# Nanobody substitutions against an ArsR family transcriptional regulator

The target is an ArsR family transcriptional regulator from Pseudomonadota, or possibly one domain of it.

Target sequence: MTPATHGPTPSEMDGLFAALGDSTRRGVFFALMEKEQSIGELAQPLGITLSGLGQHIRVLEAARLVRTRKVGRERRCAIDPDGLERLETFARLQRTLWRSRFDALRRVVEE

Starting nanobody, numbered sequentially along the chain: EVQLVESGGGLVQAGGSLRLSCVASGITFDGGLMAWYRQPPGNERDWVATIVVGWINYADSVKGRFTVSRDNAKNTLYLQMNSLEPEDTATYYCWDRVRDIWGQGTLVTVSS

All structures and binding effects here are computed, and none has been measured.

Round 1. N57L is predicted to destabilize the complex severely, and the starting design remains the baseline. In the nanobody's CDR2 loop, N57 hydrogen-bonds to the backbone of target L46 and G47. Leucine is similar in size but has no polar group to offer. The variant cannot be placed reliably on the target, which suggests that these bonds help anchor the loop.

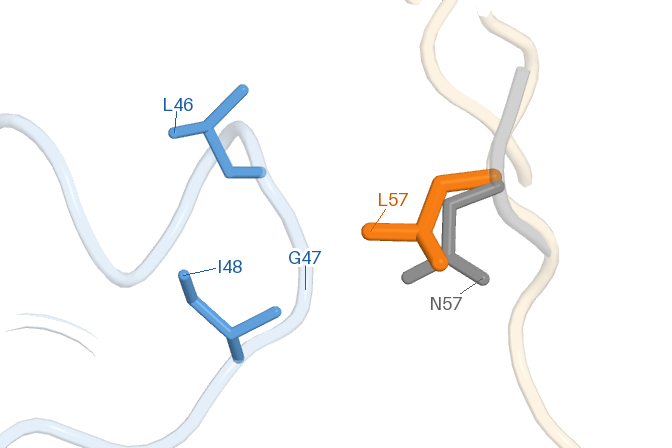
N57L overlaid on the baseline pose near target L46, G47 and I48, with the old side chain gray, the new one orange and target residues blue. Each close-up shows one of several predicted models, with close polar atoms joined by dashes; the discussion ignores those that don't recur across predictions.

Round 2. With N57R+R97Y+V98I, predicted binding is far weaker, so the baseline stays. Besides replacing N57, this alters CDR3, where R97 forms a salt bridge with target E34 and hydrogen-bonds to target Q37 and the A31 backbone, while V98 rests against E34. Tyrosine cannot keep the salt bridge, and arginine is much longer than asparagine. No dependable pose emerges, and the three effects cannot be separated.

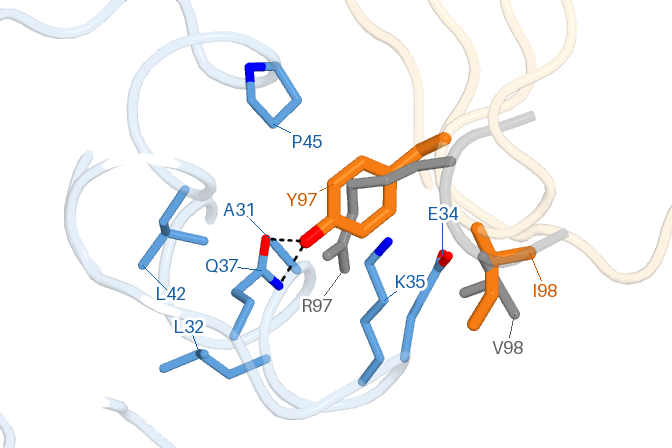
R97Y and V98I with target A31, E34, K35 and Q37.

Round 3. R97N+V98K leaves predicted affinity about the same and is not kept. Nanobody N97 gives up the salt bridge but hydrogen-bonds to target E34 and A31, and its backbone bonds to target K35. K98 lies against E34 as valine did. Elsewhere, added packing comes with lost contacts, including the bond from nanobody Y37 to target Q44. The salt bridge appears replaceable, at least alongside this lysine.

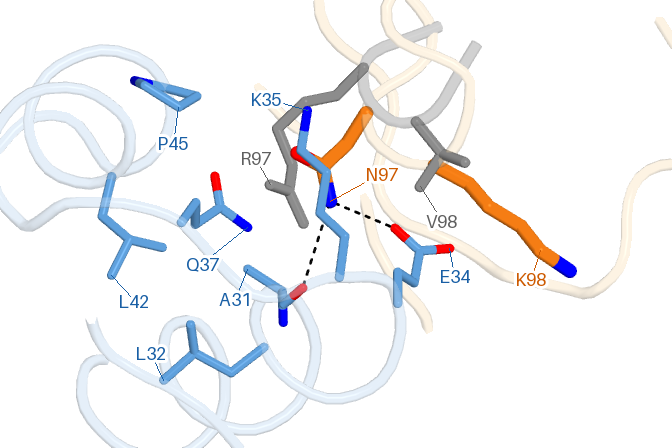
R97N and V98K with target A31, E34, K35 and Q37.

Round 4. V53L+W55H comes out far behind in the prediction and is dropped. In the baseline's CDR2, V53 touches target F30, while W55 spreads across target S23, T24, G27 and L46 and hydrogen-bonds to the S23 backbone. Histidine is smaller and more polar, so it would plausibly cover this helical surface less well. The variant has no trustworthy pose with which to check that idea.

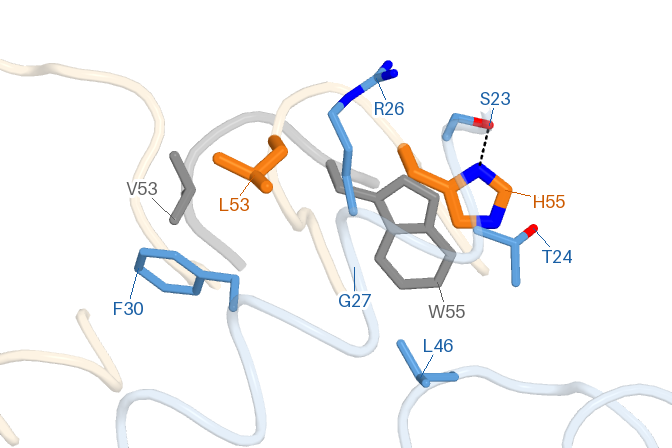
V53L and W55H with target S23, T24, G27, F30 and L46.

Round 5. R97P+V98S is predicted to impair binding greatly, leaving the baseline as it is. Proline removes the polar side chain that reaches target E34 and Q37, and it also restricts the CDR3 backbone. Serine offers less surface than valine against E34. Either could contribute, but the prediction settles on no clear arrangement of the two proteins.

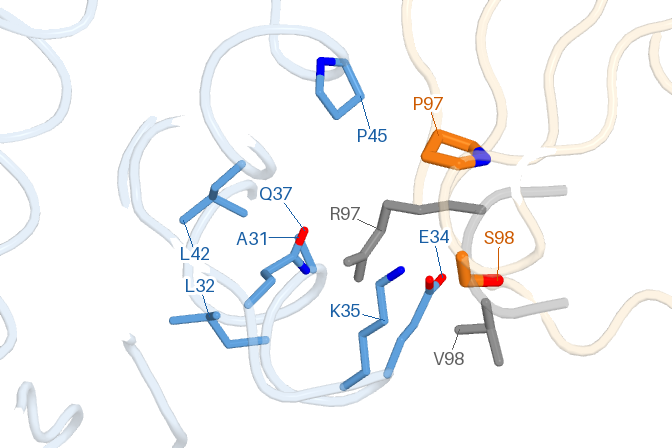
R97P and V98S with target A31, E34, K35 and Q37.

Round 6. Predicted affinity increases with G32S+V53L+V98K, which becomes the baseline. Nanobody L53 keeps the contact with target F30 using a larger hydrophobic side chain, while S32, in CDR1, and K98 only graze target E34. Nanobody W55 gains packing on F30 but loses it on S23, and D30 is no longer close to the similarly charged E34. Better coverage of F30 and less repulsion may both help, though no single substitution can be credited. Leucine's acceptance here makes W55H the likelier cause in round 4.

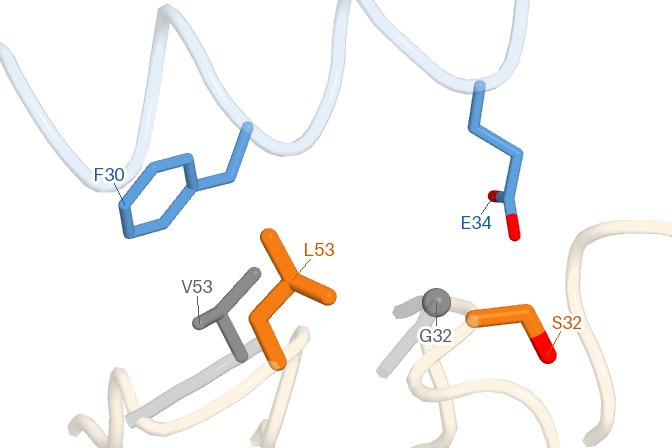
G32S and V53L with target F30 and E34.

Round 7. L33F is predicted to stabilize the complex and is carried forward. In CDR1, L33 contributes only a backbone hydrogen bond to target E34. Phenylalanine keeps that bond and also packs against target A31, P45 and L46, while nanobody R97 gains a backbone bond to target K35. The gain belongs to this one substitution, probably because the ring fills a hydrophobic recess that leucine leaves underused.

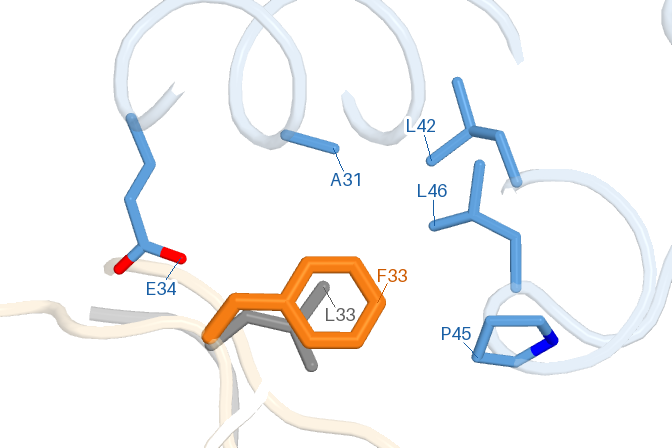
L33F with target A31, E34, L42, P45 and L46.

Round 8. T50W+L53N+W55F sharply decreases predicted affinity and is set aside. All three lie in CDR2. T50 hydrogen-bonds to the backbone of target P45, where tryptophan may be too bulky. Asparagine puts a polar group against target F30, and phenylalanine lacks the ring NH with which W55 can bond to target S23. Without a credible pose, these remain competing explanations.

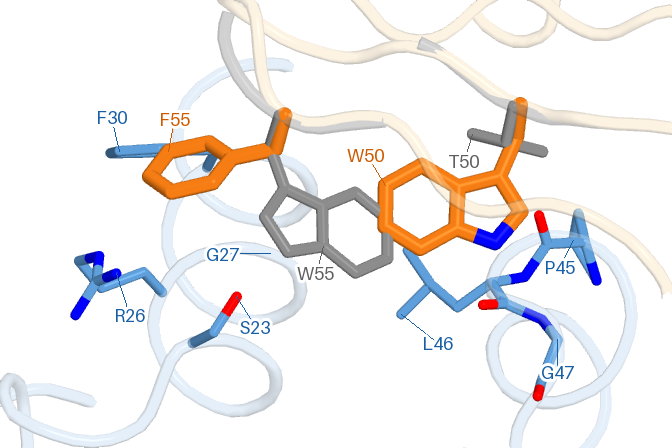
T50W and W55F overlaid on the baseline pose near target S23, G27, F30 and P45.

Round 9. Predicted binding is much weaker with F33I+V52E, and the baseline holds. Isoleucine removes the ring that packs on target A31, P45 and L46. Glutamate replaces a CDR2 valine lying against target F30, where a charge would probably be costly to bury. Both changes look unsuited to nonpolar surfaces, but the variant's placement is too uncertain to tell which matters more.

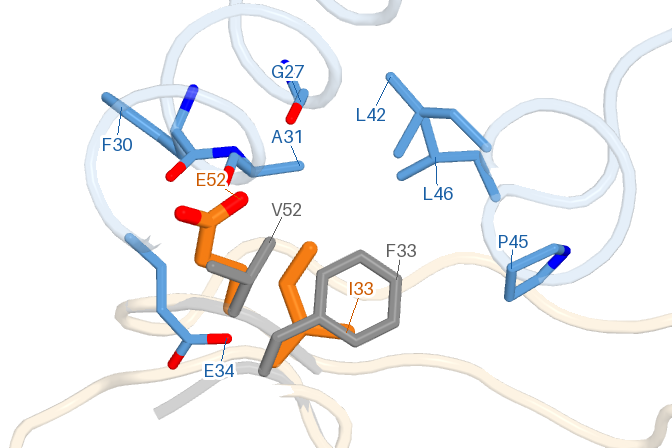
F33I and V52E overlaid on the baseline pose near target F30, A31, P45 and L46.

Round 10. F33L+L53Y comes out behind in the prediction and is not adopted. Nanobody L33 retains its backbone bond to target E34 but loses the packing on A31, P45 and L46, and CDR3 loses contacts with target K35 and E34. Y53 still meets target F30. Undoing round 7 could account for the decline, so this says little about tyrosine at 53.

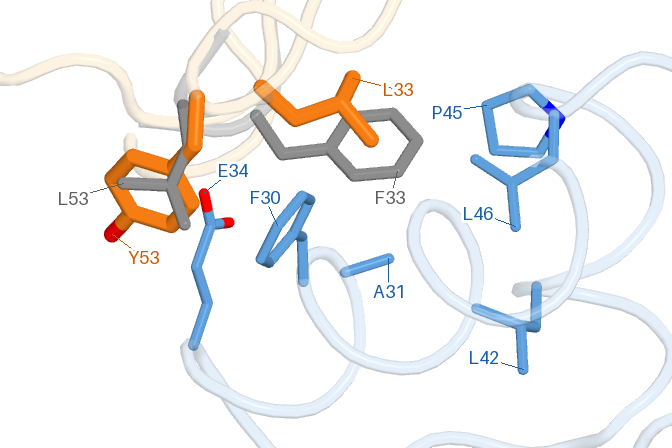
F33L and L53Y with target F30, A31, E34, P45 and L46.

Round 11. S32I+R97N is predicted to improve binding, and the pair enters the baseline. Where S32 hardly reaches target E34, I32 packs against it and forms a backbone hydrogen bond. Nanobody N97 loses arginine's salt bridge and its contacts with target A31, but hydrogen-bonds to target E34 and Q37 and keeps the backbone bond to K35. Nanobody V52 now touches A31. A closer fit around E34 may outweigh the lost charge pair, although neither substitution is tested alone.

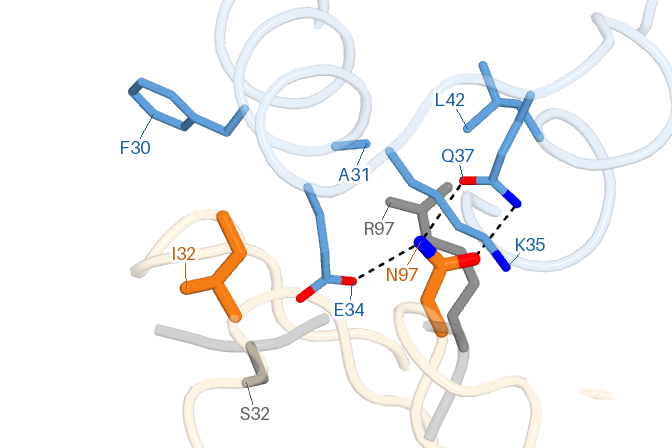
S32I and R97N with target A31, E34, K35 and Q37.

Round 12. F33Y is predicted to destabilize the complex greatly, so phenylalanine stays. The tyrosine ring still packs on target A31, P45 and L46, but the backbone hydrogen bond to target E34 disappears. The contacts alone hardly explain so large an effect. One possibility is that the added hydroxyl is crowded or lacks a partner in this nonpolar recess.

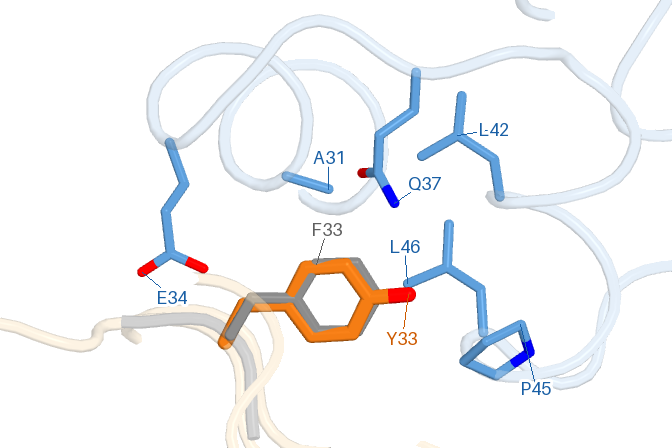
F33Y with target A31, E34, L42, P45 and L46.

Round 13. I56T makes no real difference to predicted binding and is not retained. Neither residue at this CDR2 position touches the target consistently, which probably explains the tolerance. Nearby, nanobody W55 gains a hydrogen bond to target S23 and T50 loses packing on target P45, with no evident net effect.

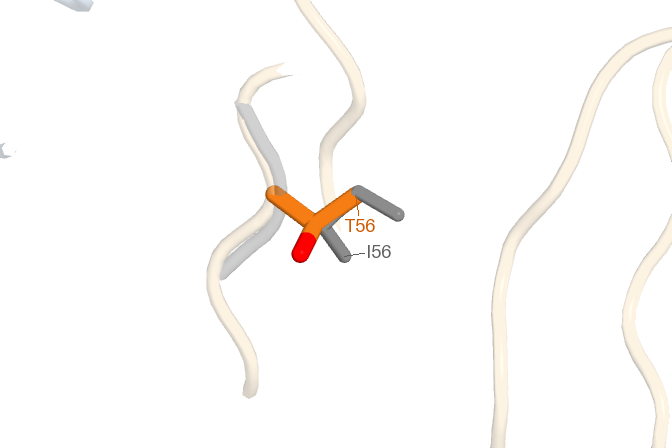
I56T, with no target residue close enough to be drawn.

Round 14. D30L comes out level in the prediction, and the baseline is unchanged. In CDR1, D30 now only brushes target E34, and leucine makes no lasting contact, so there seems to be little repulsion left to relieve. Nanobody F33 loses its backbone bond to E34 without an overall penalty, making that loss an unlikely sole explanation for round 12.

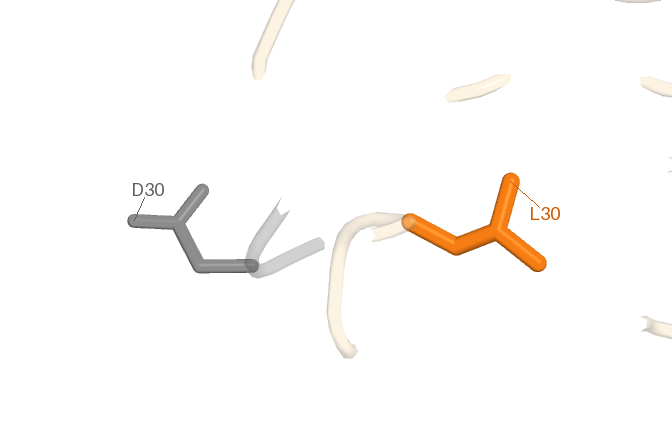
D30L with the earlier binder overlaid on the new pose and no target residue close enough to be drawn.

Round 15. Predicted affinity decreases steeply with F33W+T50S, which is discarded. Nanobody W33 keeps phenylalanine's contacts and also reaches target L42. S50 keeps the hydrogen bond to the target P45 backbone but no longer packs on that residue. Meanwhile, framework Y37 loses its hold on target Q44, and W95 in CDR3 loses P45. The larger ring may push this side of the interface apart, though serine could share responsibility.

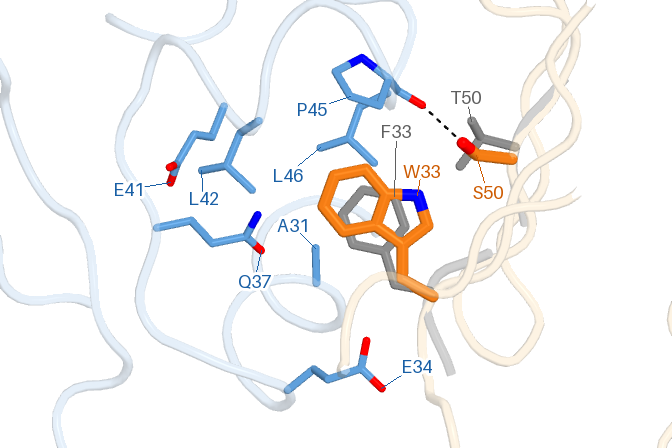
F33W and T50S with target A31, E34, L42, P45 and L46.

Round 16. With I32T, predicted binding is essentially unchanged, so isoleucine remains. Threonine preserves the backbone bond to target E34 and trades packing on that residue for a side-chain hydrogen bond. Both side chains branch at the beta carbon, so shape may count for more than polarity at this nanobody position.

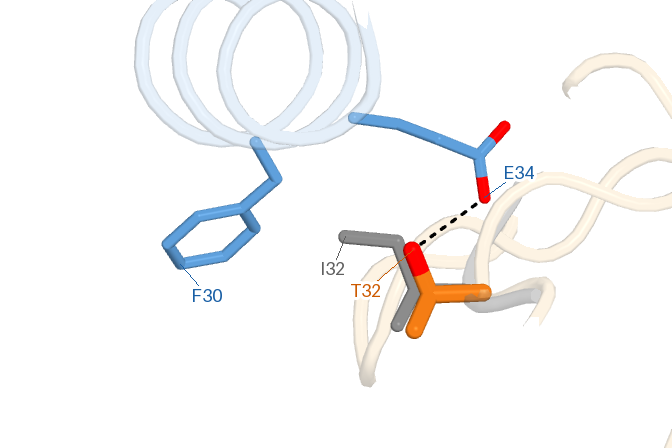
I32T with target F30 and E34.

Round 17. F33L+N57D is predicted to impair binding severely and is not kept. Leucine again removes the ring facing target A31, P45 and L46. Aspartate resembles asparagine in shape but cannot donate hydrogen bonds, and its charge would likely repel the backbone carbonyls of target L46 and G47. No reliable pose is found. Since designs with L33 do dock in earlier rounds, N57D is the stronger suspect, though it is not isolated.

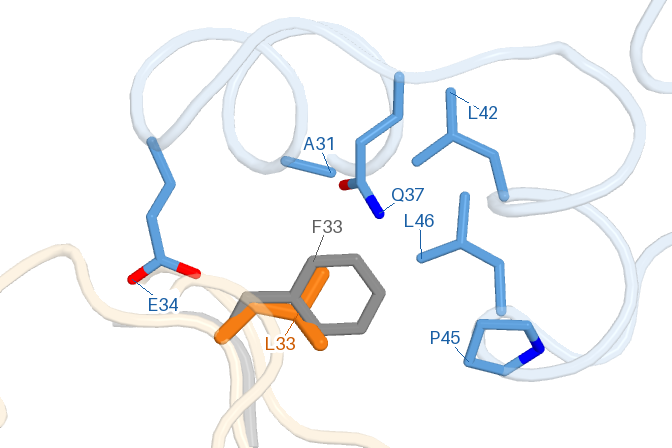
F33L overlaid on the baseline pose near target A31, E34, P45 and L46.

The best design overall is the baseline from round 11, which differs from the start by G32I+L33F+V53L+R97N+V98K. Its predicted binding is far stronger, and its interface is modelled with confidence.

Final nanobody sequence: EVQLVESGGGLVQAGGSLRLSCVASGITFDGIFMAWYRQPPGNERDWVATIVLGWINYADSVKGRFTVSRDNAKNTLYLQMNSLEPEDTATYYCWDNKRDIWGQGTLVTVSS

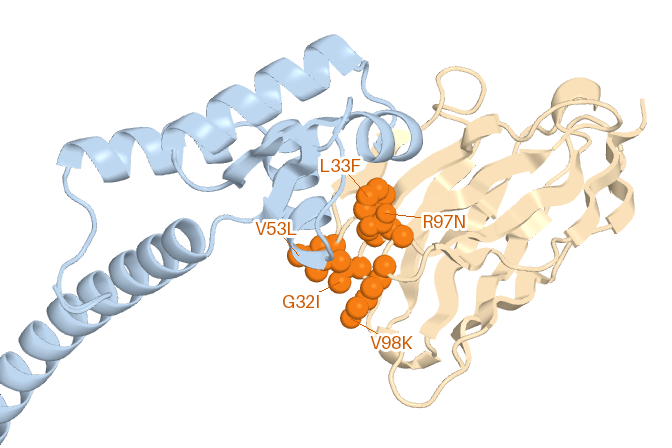
The final complex, with the target pale blue, the nanobody pale orange and the side chains that differ from the start as orange spheres.

The predictions favor a binder that covers this target's nonpolar patches and places polar groups at their edges. The clearest preference is for phenylalanine at nanobody position 33, against target A31, P45 and L46. Leucine appears to underfill the site, tyrosine is strongly disfavored, and isoleucine and tryptophan each appear only in a poorly performing pair.

In CDR2, the favored arrangement has hydrophobic V52 and L53 on target F30, and the broad ring of W55 over target T24, G27 and L46. Compact polar side chains, T50 and N57, bond to the target backbone from P45 to G47. Every variant replacing T50, W55 or N57 fares much worse in the prediction, although only N57L is tested alone. Nanobody Y37, W47 and W95, never varied, complete the contacts along target Q44 to G47.

Around target E34, K35 and Q37, the predictions favor close fit and hydrogen bonding, with no need for a salt bridge. Isoleucine or threonine serves at nanobody position 32, asparagine at 97 bonds to all three target residues, and K98 lies against E34. Nanobody D96 remains near the like charge of E34, with an untested effect. Positions 30 and 56 each tolerate the substitution tried. The changes to avoid are extra bulk or a hydroxyl on the ring at 33, loss of the amide at 57 and, more tentatively, a charge at 52, a smaller ring at 55 or proline at 97.